# Tuning a minibinder against a Ner DNA-binding domain

Target sequence: MEIKSDMPSALIVAHLKLNGWSLSKLAQHHGYHRGTLNNALRAPWPKGERLIADALNMEPEEIWPSRYLDAKSKGAA

Starting binder sequence: SADERLRRVARMLIRTLEMFYRTSRDRGFPLRARRFRRLYRQLRSALEAGDIESLARYKEDAYRYVAILLARGVTAFTGAGDDEAVERALQ

A model of the two together, with the target as the first chain:
């Protein structure tokens, strides 16, 4: 199995922008404070990761492979 | 499928690199045009050829390149309104 690097945070933001989003806009869309989704960039947070991934039409493991290397032990990433 | 998702990521990455180039040029911050052009061509060529192995490798190279540019304070791809969020994510 190939080891894949996580998408850099600024690239995540750039991809969101290409899809008509920003982290702030996406957070507010889902009822969070505008800065809340930044937490997903700094540490594992499955729900926040899902929201970002959905906005990009991707799976979370495509964005943060290191956080999903072992699906049965997600926190080990 | 995983191959289809990789192709989608590659297309988005190509568009992001194009936006990054234009914004950086407009702001006068130099990109390393030779490395940038090489990565851009490699991604496009591998995508057009359906060469999944090369595409995965070039994607990883492009990720590292973007991370280096961000560490050097190039903010060209953040666009209006989110520069502060990007800078916080880099801290």
């Amino acid at each position: 199995m190939e080891i894949k690097s996580d998408m850099p945070s600024a690239l995540i933001v750039a991809h969101l922008k290409l899809n008509g989003w920003s982290l702030s806009k996406l957070a507010q869309h889902h009822g969070y404070h505008r800065g809340t989704l930044n937490n997903a960039l700094r540490a594992p947070w499955p729900k926040g990761e899902r929201l970002i991934a959905d906005a990009l039409n991707m799976e979370p493991e495509e964005i943060w492979p290191s956080r999903y290397l072992d699906a049965k032990s997600k926190g080990a990433a | 499928s995983a191959d289809e998702r990789l192709r989608r990521v590659a297309r988005m990455l190509i568009r992001t690199l194009e936006m990054f180039y234009r914004t950086s040029r407009d702001r006068g911050f130099p990109l390393r045009a030779r490395r940038f052009r090489r990565l851009y061509r490699q991604l496009r060529s591998a995508l057009e050829a359906g060469d999944i192995e090369s595409l995965a490798r070039y994607k990883e190279d492009a990720y590292r390149y973007v991370a280096i540019l961000l560490a050097r304070g190039v903010t060209a791809f953040t666009g209006a309104g989110d520069d502060e969020a990007v800078e916080r994510a880099l801290q």

The target was a Ner winged helix-turn-helix DNA-binding domain-containing protein from Gammaproteobacteria, and the binder was a 91-residue minibinder. All structures and binding outcomes here were computed, and none was measured in an experiment.

The site combined a target helix with nearby loops. Binder helix 1 lay against target Leu11, Ala14, His15 and Leu18 and reached across to Asn57, Met58 and Glu62. Binder helix 3 followed the target loop from Lys4 to Pro8 and also met Ala10 and Leu11. Each step below was made on, and compared with, the best design so far, called the current lead.

## 1. Glu60Ser/Thr78Gln

Glu60Ser/Thr78Gln was predicted to bind more weakly than the starting design. Binder Glu60, in helix 3, had rested against target Lys4 and hydrogen-bonded to Ser5, including its backbone, while binder loop residue Thr78 had no consistent contact. The variant could not be placed reliably on the target. Serine may have been too short to replace glutamate, although neither mutation was tested alone.

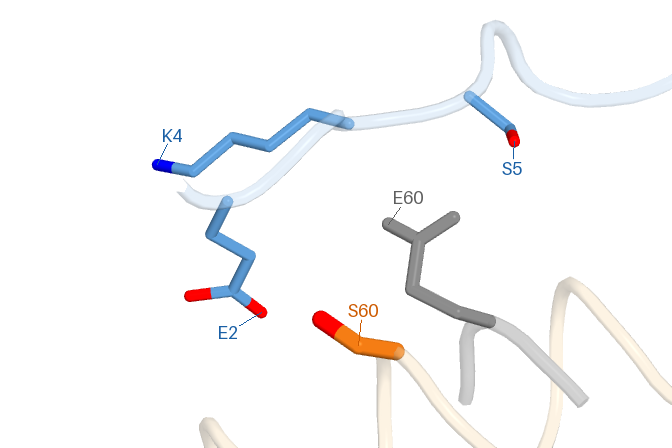
Glu60Ser near target Glu2, Lys4 and Ser5, with the old side chain in gray, the new one in orange and target residues in blue. The close-ups each come from a single predicted structure, whose polar contacts are dashed; only those that persist from model to model count as bonds in the text.

## 2. Thr16Met/Ala56Asp

With Thr16Met/Ala56Asp, predicted affinity was lower. Binder Thr16, in helix 1, had fitted against target Leu11 and Ala14 and hydrogen-bonded to His15, whereas binder Ala56 in helix 3 lay outside the interface. No dependable pose emerged. Methionine is longer than threonine and lacks its hydroxyl, so crowding was plausible, but the new aspartate may also have mattered.

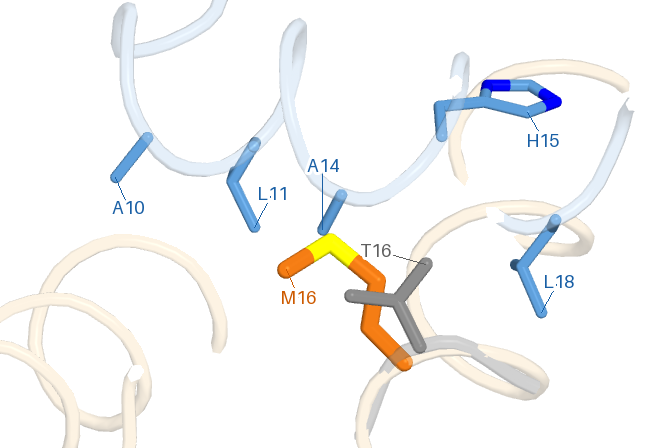
Thr16Met beside target Ala10, Leu11, Ala14, His15 and Leu18.

## 3. Ala85Gly/Arg88Met

Ala85Gly/Arg88Met left predicted affinity about the same. Both positions sat in binder helix 4, and neither engaged the target before or after. Elsewhere, binder Phe20 gained a contact with target Ala14 without evident benefit. The starting design remained the current lead.

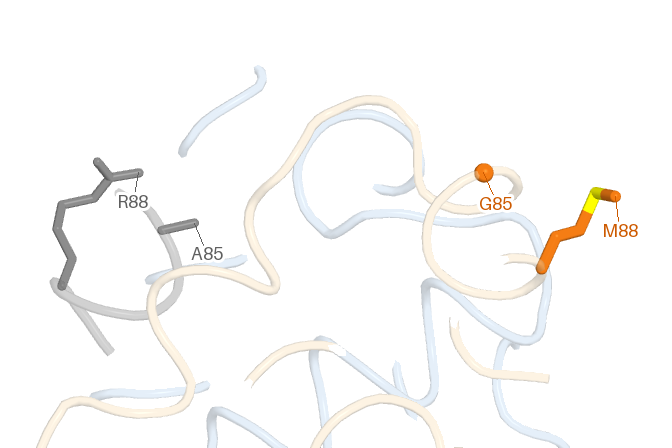
Arg88Met and Ala85Gly, with the old binder overlaid on the new pose and no target residue near enough to draw.

## 4. Ile68Val/Leu70Glu

Ile68Val/Leu70Glu was predicted to bind more tightly and became the current lead. In binder helix 3, Leu70 had leaned on target Ala10, and Glu70 now hydrogen-bonded to that residue's backbone. Ala10 lay near the start of a helix, where free backbone NH groups often welcome a carboxylate.

Binder Met12 also gained contacts with target Leu56 and Met58, and binder Phe20 met target Leu11 as binder Thr16 left it. Position 68 had no regular partner in either form, which made Glu70 the likelier, though unproven, source of the gain.

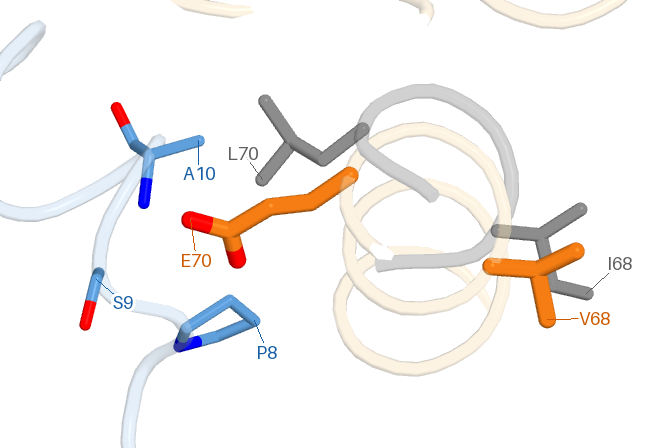
Leu70Glu and Ile68Val with target Pro8, Ser9 and Ala10.

## 5. Arg8Thr/Met12Asn

Predicted affinity fell with Arg8Thr/Met12Asn, both in binder helix 1. In the current lead, Arg8 formed a salt bridge with target Glu62, and threonine offered nothing in its place. Met12 had spanned target His15, Leu56 and Met58, but the shorter, polar asparagine kept only His15. The lost charge pair, the reduced hydrophobic packing or both could have been responsible.

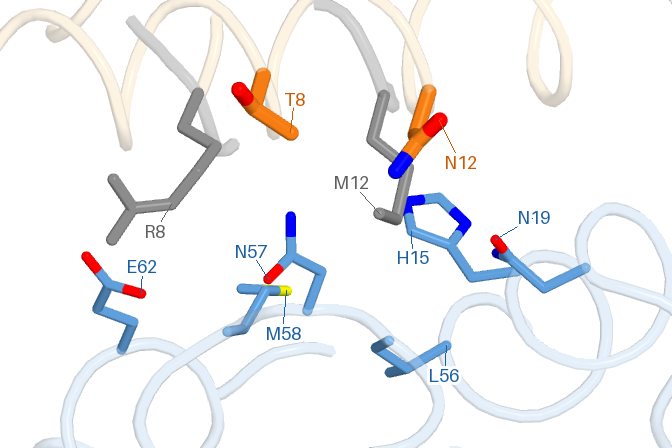
Met12Asn and Arg8Thr with target His15, Asn19, Leu56, Asn57, Met58 and Glu62.

## 6. Met12Tyr/Tyr63Phe

The Met12Tyr/Tyr63Phe variant was predicted to bind worse. Binder Tyr12 still touched target His15 and Met58, and it traded packing against Leu56 for a hydrogen bond to its backbone. In binder helix 3, Phe63 covered target Ser5 through Pro8 and Leu11, as tyrosine had. Binder Phe20 did lose target Leu11, but the contacts gave no clear explanation for the decline.

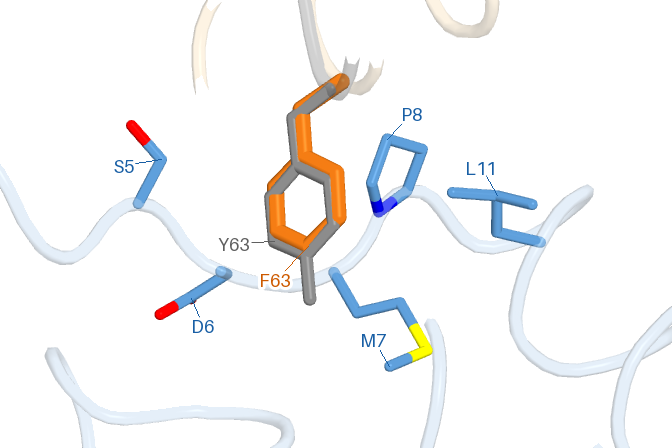
Tyr63Phe beside target Ser5, Asp6, Met7, Pro8 and Leu11.

## 7. Phe77Glu/Ala80Pro

Predicted affinity was higher with Phe77Glu/Ala80Pro, and both mutations were carried forward. Although binder Phe77 had touched target Ala10 in the starting design, neither loop position held a stable contact just before or after this step.

The differences appeared elsewhere. Binder Arg5 gained a salt bridge to target Glu62, binder Arg8 a hydrogen bond to the backbone of target Asn57, and binder Glu60 a contact with target Lys4. Binder Met12 and Met19 lost target Leu56 and Leu18, respectively. Proline may have stiffened the loop, and glutamate may have suited an exposed position, so any benefit was probably indirect.

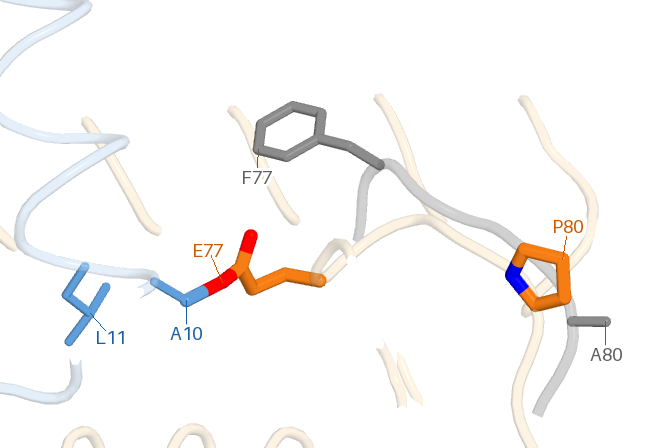
Phe77Glu and Ala80Pro near target Ala10 and Leu11, with the old binder superimposed on the new pose.

## 8. Met12Val/Glu77Met

Met12Val/Glu77Met lowered predicted affinity. Binder Val12 kept target His15 but no longer reached Met58, just as with asparagine in step 5. In the binder loop, Met77 picked up target Ala10, while binder Glu70 lost a hydrogen bond to the backbone of target Ser9. The new hydrophobic contact apparently did not make up for these losses.

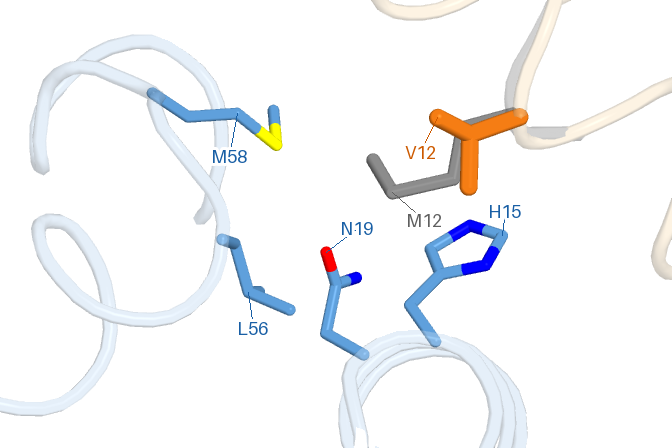
Met12Val with target His15, Asn19, Leu56 and Met58.

## 9. Leu13Lys/Glu60Leu

Leu13Lys/Glu60Leu was predicted to bind far more weakly. Binder Leu13, in helix 1, had nestled against target Leu11, and binder Glu60 had engaged target Lys4 and Ser5. The variant's placement was uncertain, but chemistry suggested two problems. Lysine brought a charge into a hydrophobic contact, and leucine's side chain could not hydrogen-bond to Ser5.

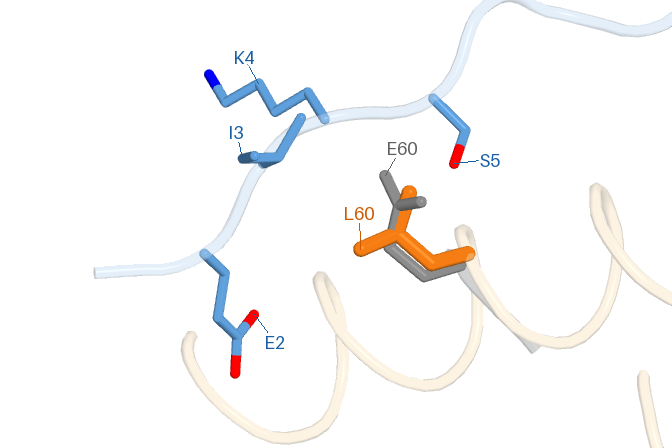
Glu60Leu near target Glu2, Ile3, Lys4 and Ser5, with the variant overlaid on the earlier design's pose.

## 10. Thr16Val/Glu87Ala

Predicted binding was essentially unchanged by Thr16Val/Glu87Ala, and the pair was not kept. Binder Val16 gave up the hydrogen bond to target His15 but packed against Ala14, His15 and Leu18. Position 87, in binder helix 4, stayed out of the interface. Binder Met19 gained target Ala14, while binder Val9 and Glu60 lost their packing against target Met58 and Ser5, respectively. Valine closely matches threonine in shape, so size may have mattered more at position 16 than the hydroxyl did.

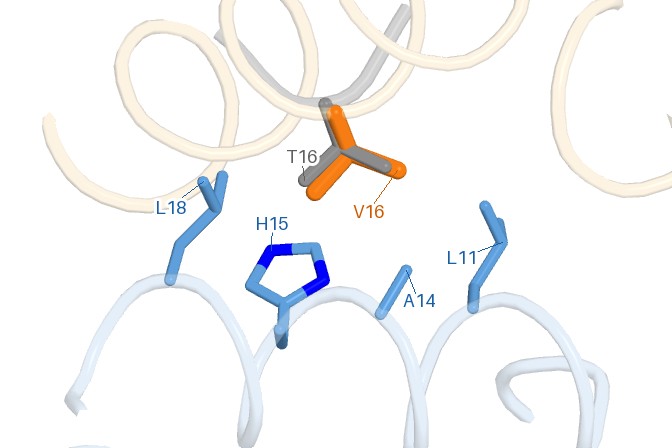
Thr16Val among target Leu11, Ala14, His15 and Leu18.

## 11. Thr16Gln/Val66Leu

For Thr16Gln/Val66Leu, predicted affinity was much lower. Binder Thr16 had touched and hydrogen-bonded to target His15, and binder Val66, in helix 3, had sat against target Pro8 and Leu11. The modelled complex was too uncertain to read new contacts from. Both replacements were larger and may have overfilled their spaces, which would fit the results with methionine and valine at position 16.

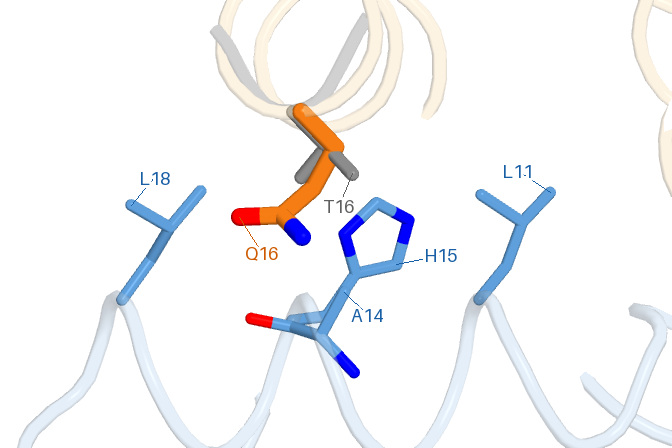
Thr16Gln with target Leu11, Ala14, His15 and Leu18, the variant superimposed on the earlier design's pose.

## 12. Arg5Lys/Ala76Leu

Arg5Lys/Ala76Leu was predicted to bind better and took over as the current lead. In binder helix 1, Lys5 only grazed target Glu62, where arginine had formed a salt bridge. In the binder loop, however, Leu76 reached target Ala10, which alanine had not, and nearby Thr78 settled against target Ala14. Binder Glu60 lost its packing against target Ser5 but kept its hydrogen bonding. Better coverage of the target's small alanines plausibly outweighed the lost salt bridge, though the two mutations were not separated.

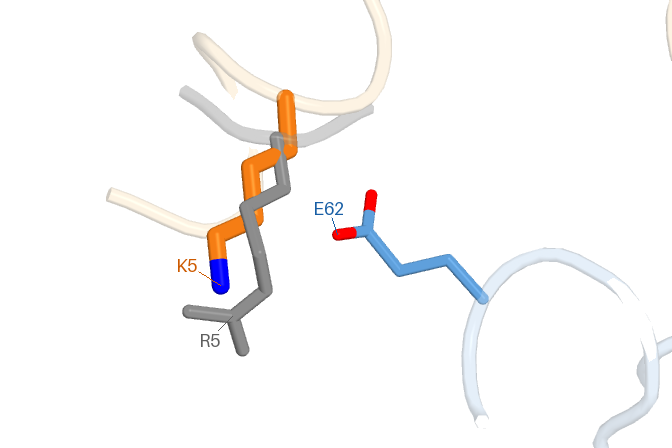
Arg5Lys beside target Glu62.

## 13. Leu13Met/Glu60Tyr

Weaker binding was predicted for Leu13Met/Glu60Tyr. Binder Met13 merely brushed target Leu11 and His15, in place of leucine's packing against Leu11. Binder Tyr60 touched target Met1 but gave up Lys4 and the hydrogen bonds to Ser5, and binder Thr78 lost target Ala14. As in steps 1 and 9, replacing Glu60 accompanied a decline, each time alongside another mutation.

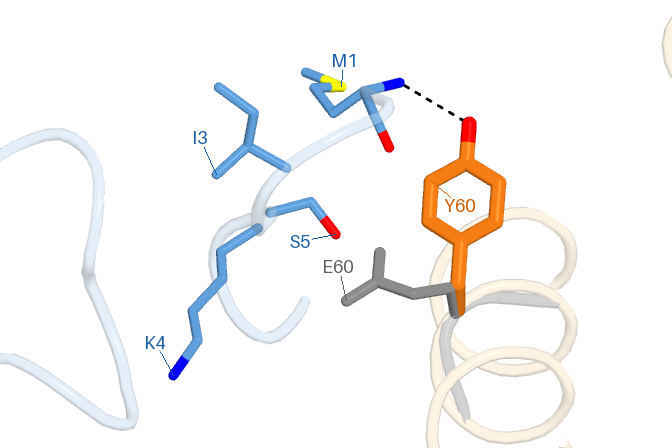
Glu60Tyr near target Met1, Ile3, Lys4 and Ser5.

## 14. Tyr63Glu/Glu70Lys

Predicted affinity dropped sharply with Tyr63Glu/Glu70Lys. Binder Tyr63 had lain across target Ser5 through Pro8 and Leu11, while binder Glu70 had touched target Ala10 and bonded to its backbone. No trustworthy arrangement was found for the variant. Losing the ring probably removed a broad packing surface, and lysine's side chain could not accept a hydrogen bond as glutamate's could.

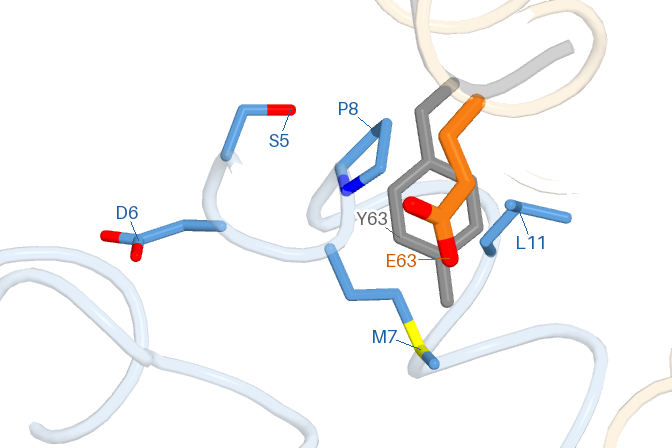
Tyr63Glu with target Ser5, Asp6, Met7, Pro8 and Leu11.

## 15. Lys5Arg/Pro80Ala

Lys5Arg/Pro80Ala, which restored two starting residues, was predicted to bind worse. Binder Arg5 recovered its packing and salt bridge with target Glu62, and binder loop position 80 remained without a partner. The contacts therefore did not explain the result. Together with step 7, it hinted that proline helped by shaping the loop, although a cost from arginine could not be excluded.

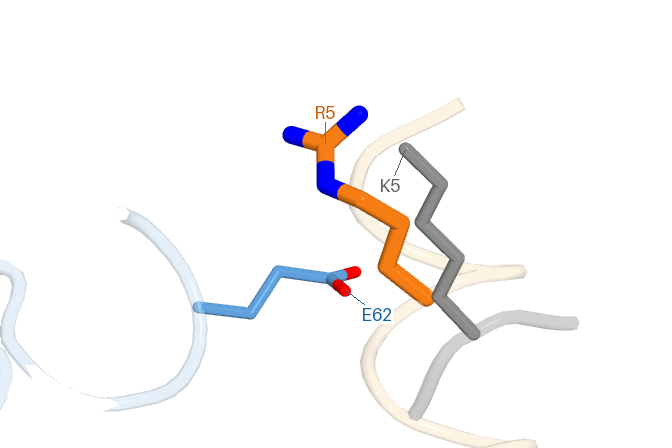
Lys5Arg next to target Glu62.

## 16. Leu13Tyr/Phe20Thr

The binder carrying Leu13Tyr/Phe20Thr was predicted to bind far worse. Its Tyr13 contacted target Met7 and His15 instead of Leu11. Further along binder helix 1, Phe20 had covered target Leu11 and Ala14, and the small, polar threonine held neither. Both mutations thus took hydrophobic packing away from target Leu11, a likely reason for the large loss.

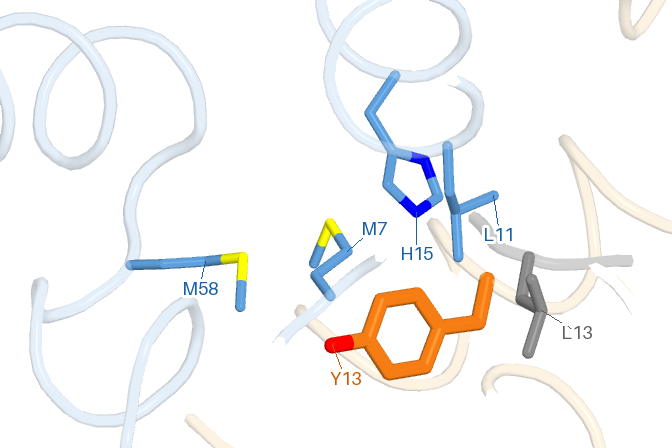
Leu13Tyr among target Met7, Leu11, His15 and Met58.

## 17. Tyr63Glu/Glu70Asp

Tyr63Glu/Glu70Asp had lower predicted affinity than the current lead. Binder Glu63 only skimmed target Met7, Pro8 and Leu11, and Asp70, one carbon shorter than glutamate, no longer held target Ala10. Binder Glu60 also lost its hydrogen bonds to target Ser5, and binder Thr78 left target Ala14. The decline was milder than in step 14, which differed only at position 70, so aspartate appeared better tolerated there than lysine in this background.

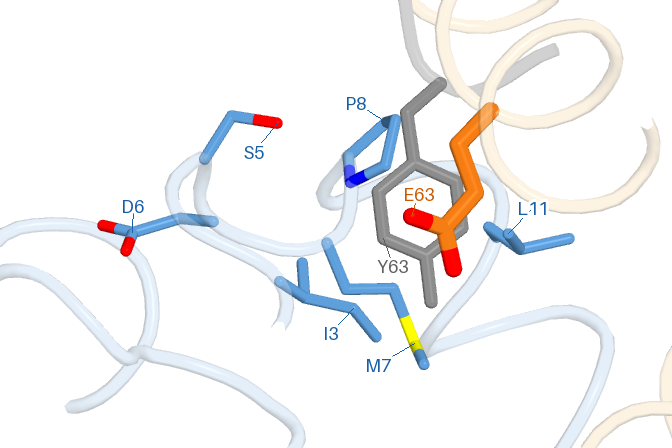
Tyr63Glu near target Ile3, Ser5, Asp6, Met7, Pro8 and Leu11.

## The final design

The best design was the one from step 12, with this sequence: SADEKLRRVARMLIRTLEMFYRTSRDRGFPLRARRFRRLYRQLRSALEAGDIESLARYKEDAYRYVAVLEARGVTLETGPGDDEAVERALQ

It carried Arg5Lys/Ile68Val/Leu70Glu/Ala76Leu/Phe77Glu/Ala80Pro and was predicted to bind far more tightly than the starting design. Its interface was modelled with confidence and included a hydrogen bond from binder Thr78 to target Lys17.

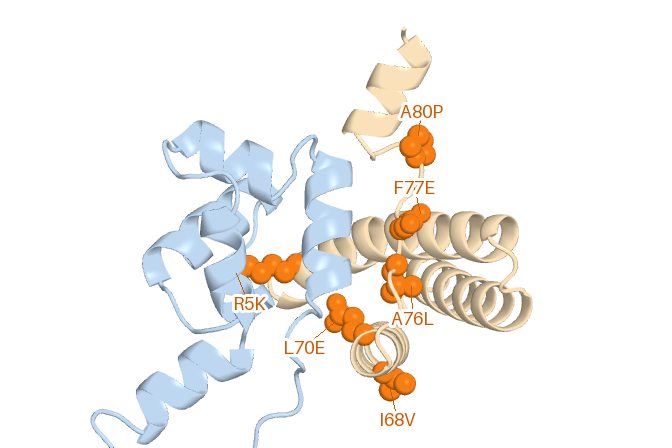
The whole final complex, with the target in pale blue, the binder in pale orange and the side chains that differ from the start as orange spheres.

## What this target wants from a binder

The predictions favored a hydrophobic center around target Leu11, built from binder Leu13, Phe20, Val66 and the ring of Tyr63, which also covered the neighboring target loop. They favored a compact, branched threonine or valine at binder position 16, and methionine at position 12 beside target His15. Binder Val9 extended the surface to target Met58, and binder Arg15 and Met19 to target Leu18.

Around that center, the preferred designs had glutamates at binder positions 60 and 70, long enough to hydrogen-bond to the target backbone at Ser5 and Ala10. The favored binder loop placed Leu76 on target Ala10 and Thr78 on target Ala14, perhaps supported by Glu77 and Pro80. A salt bridge from binder position 5 to target Glu62 was dispensable.

Because the mutations came in pairs, these single-position preferences remained inferences. On that footing, the predictions argued against charge or a bulky ring at binder position 13, longer side chains at 16, small polar residues at 12 or 20, an acid at 63, and giving up the glutamate at either 60 or 70.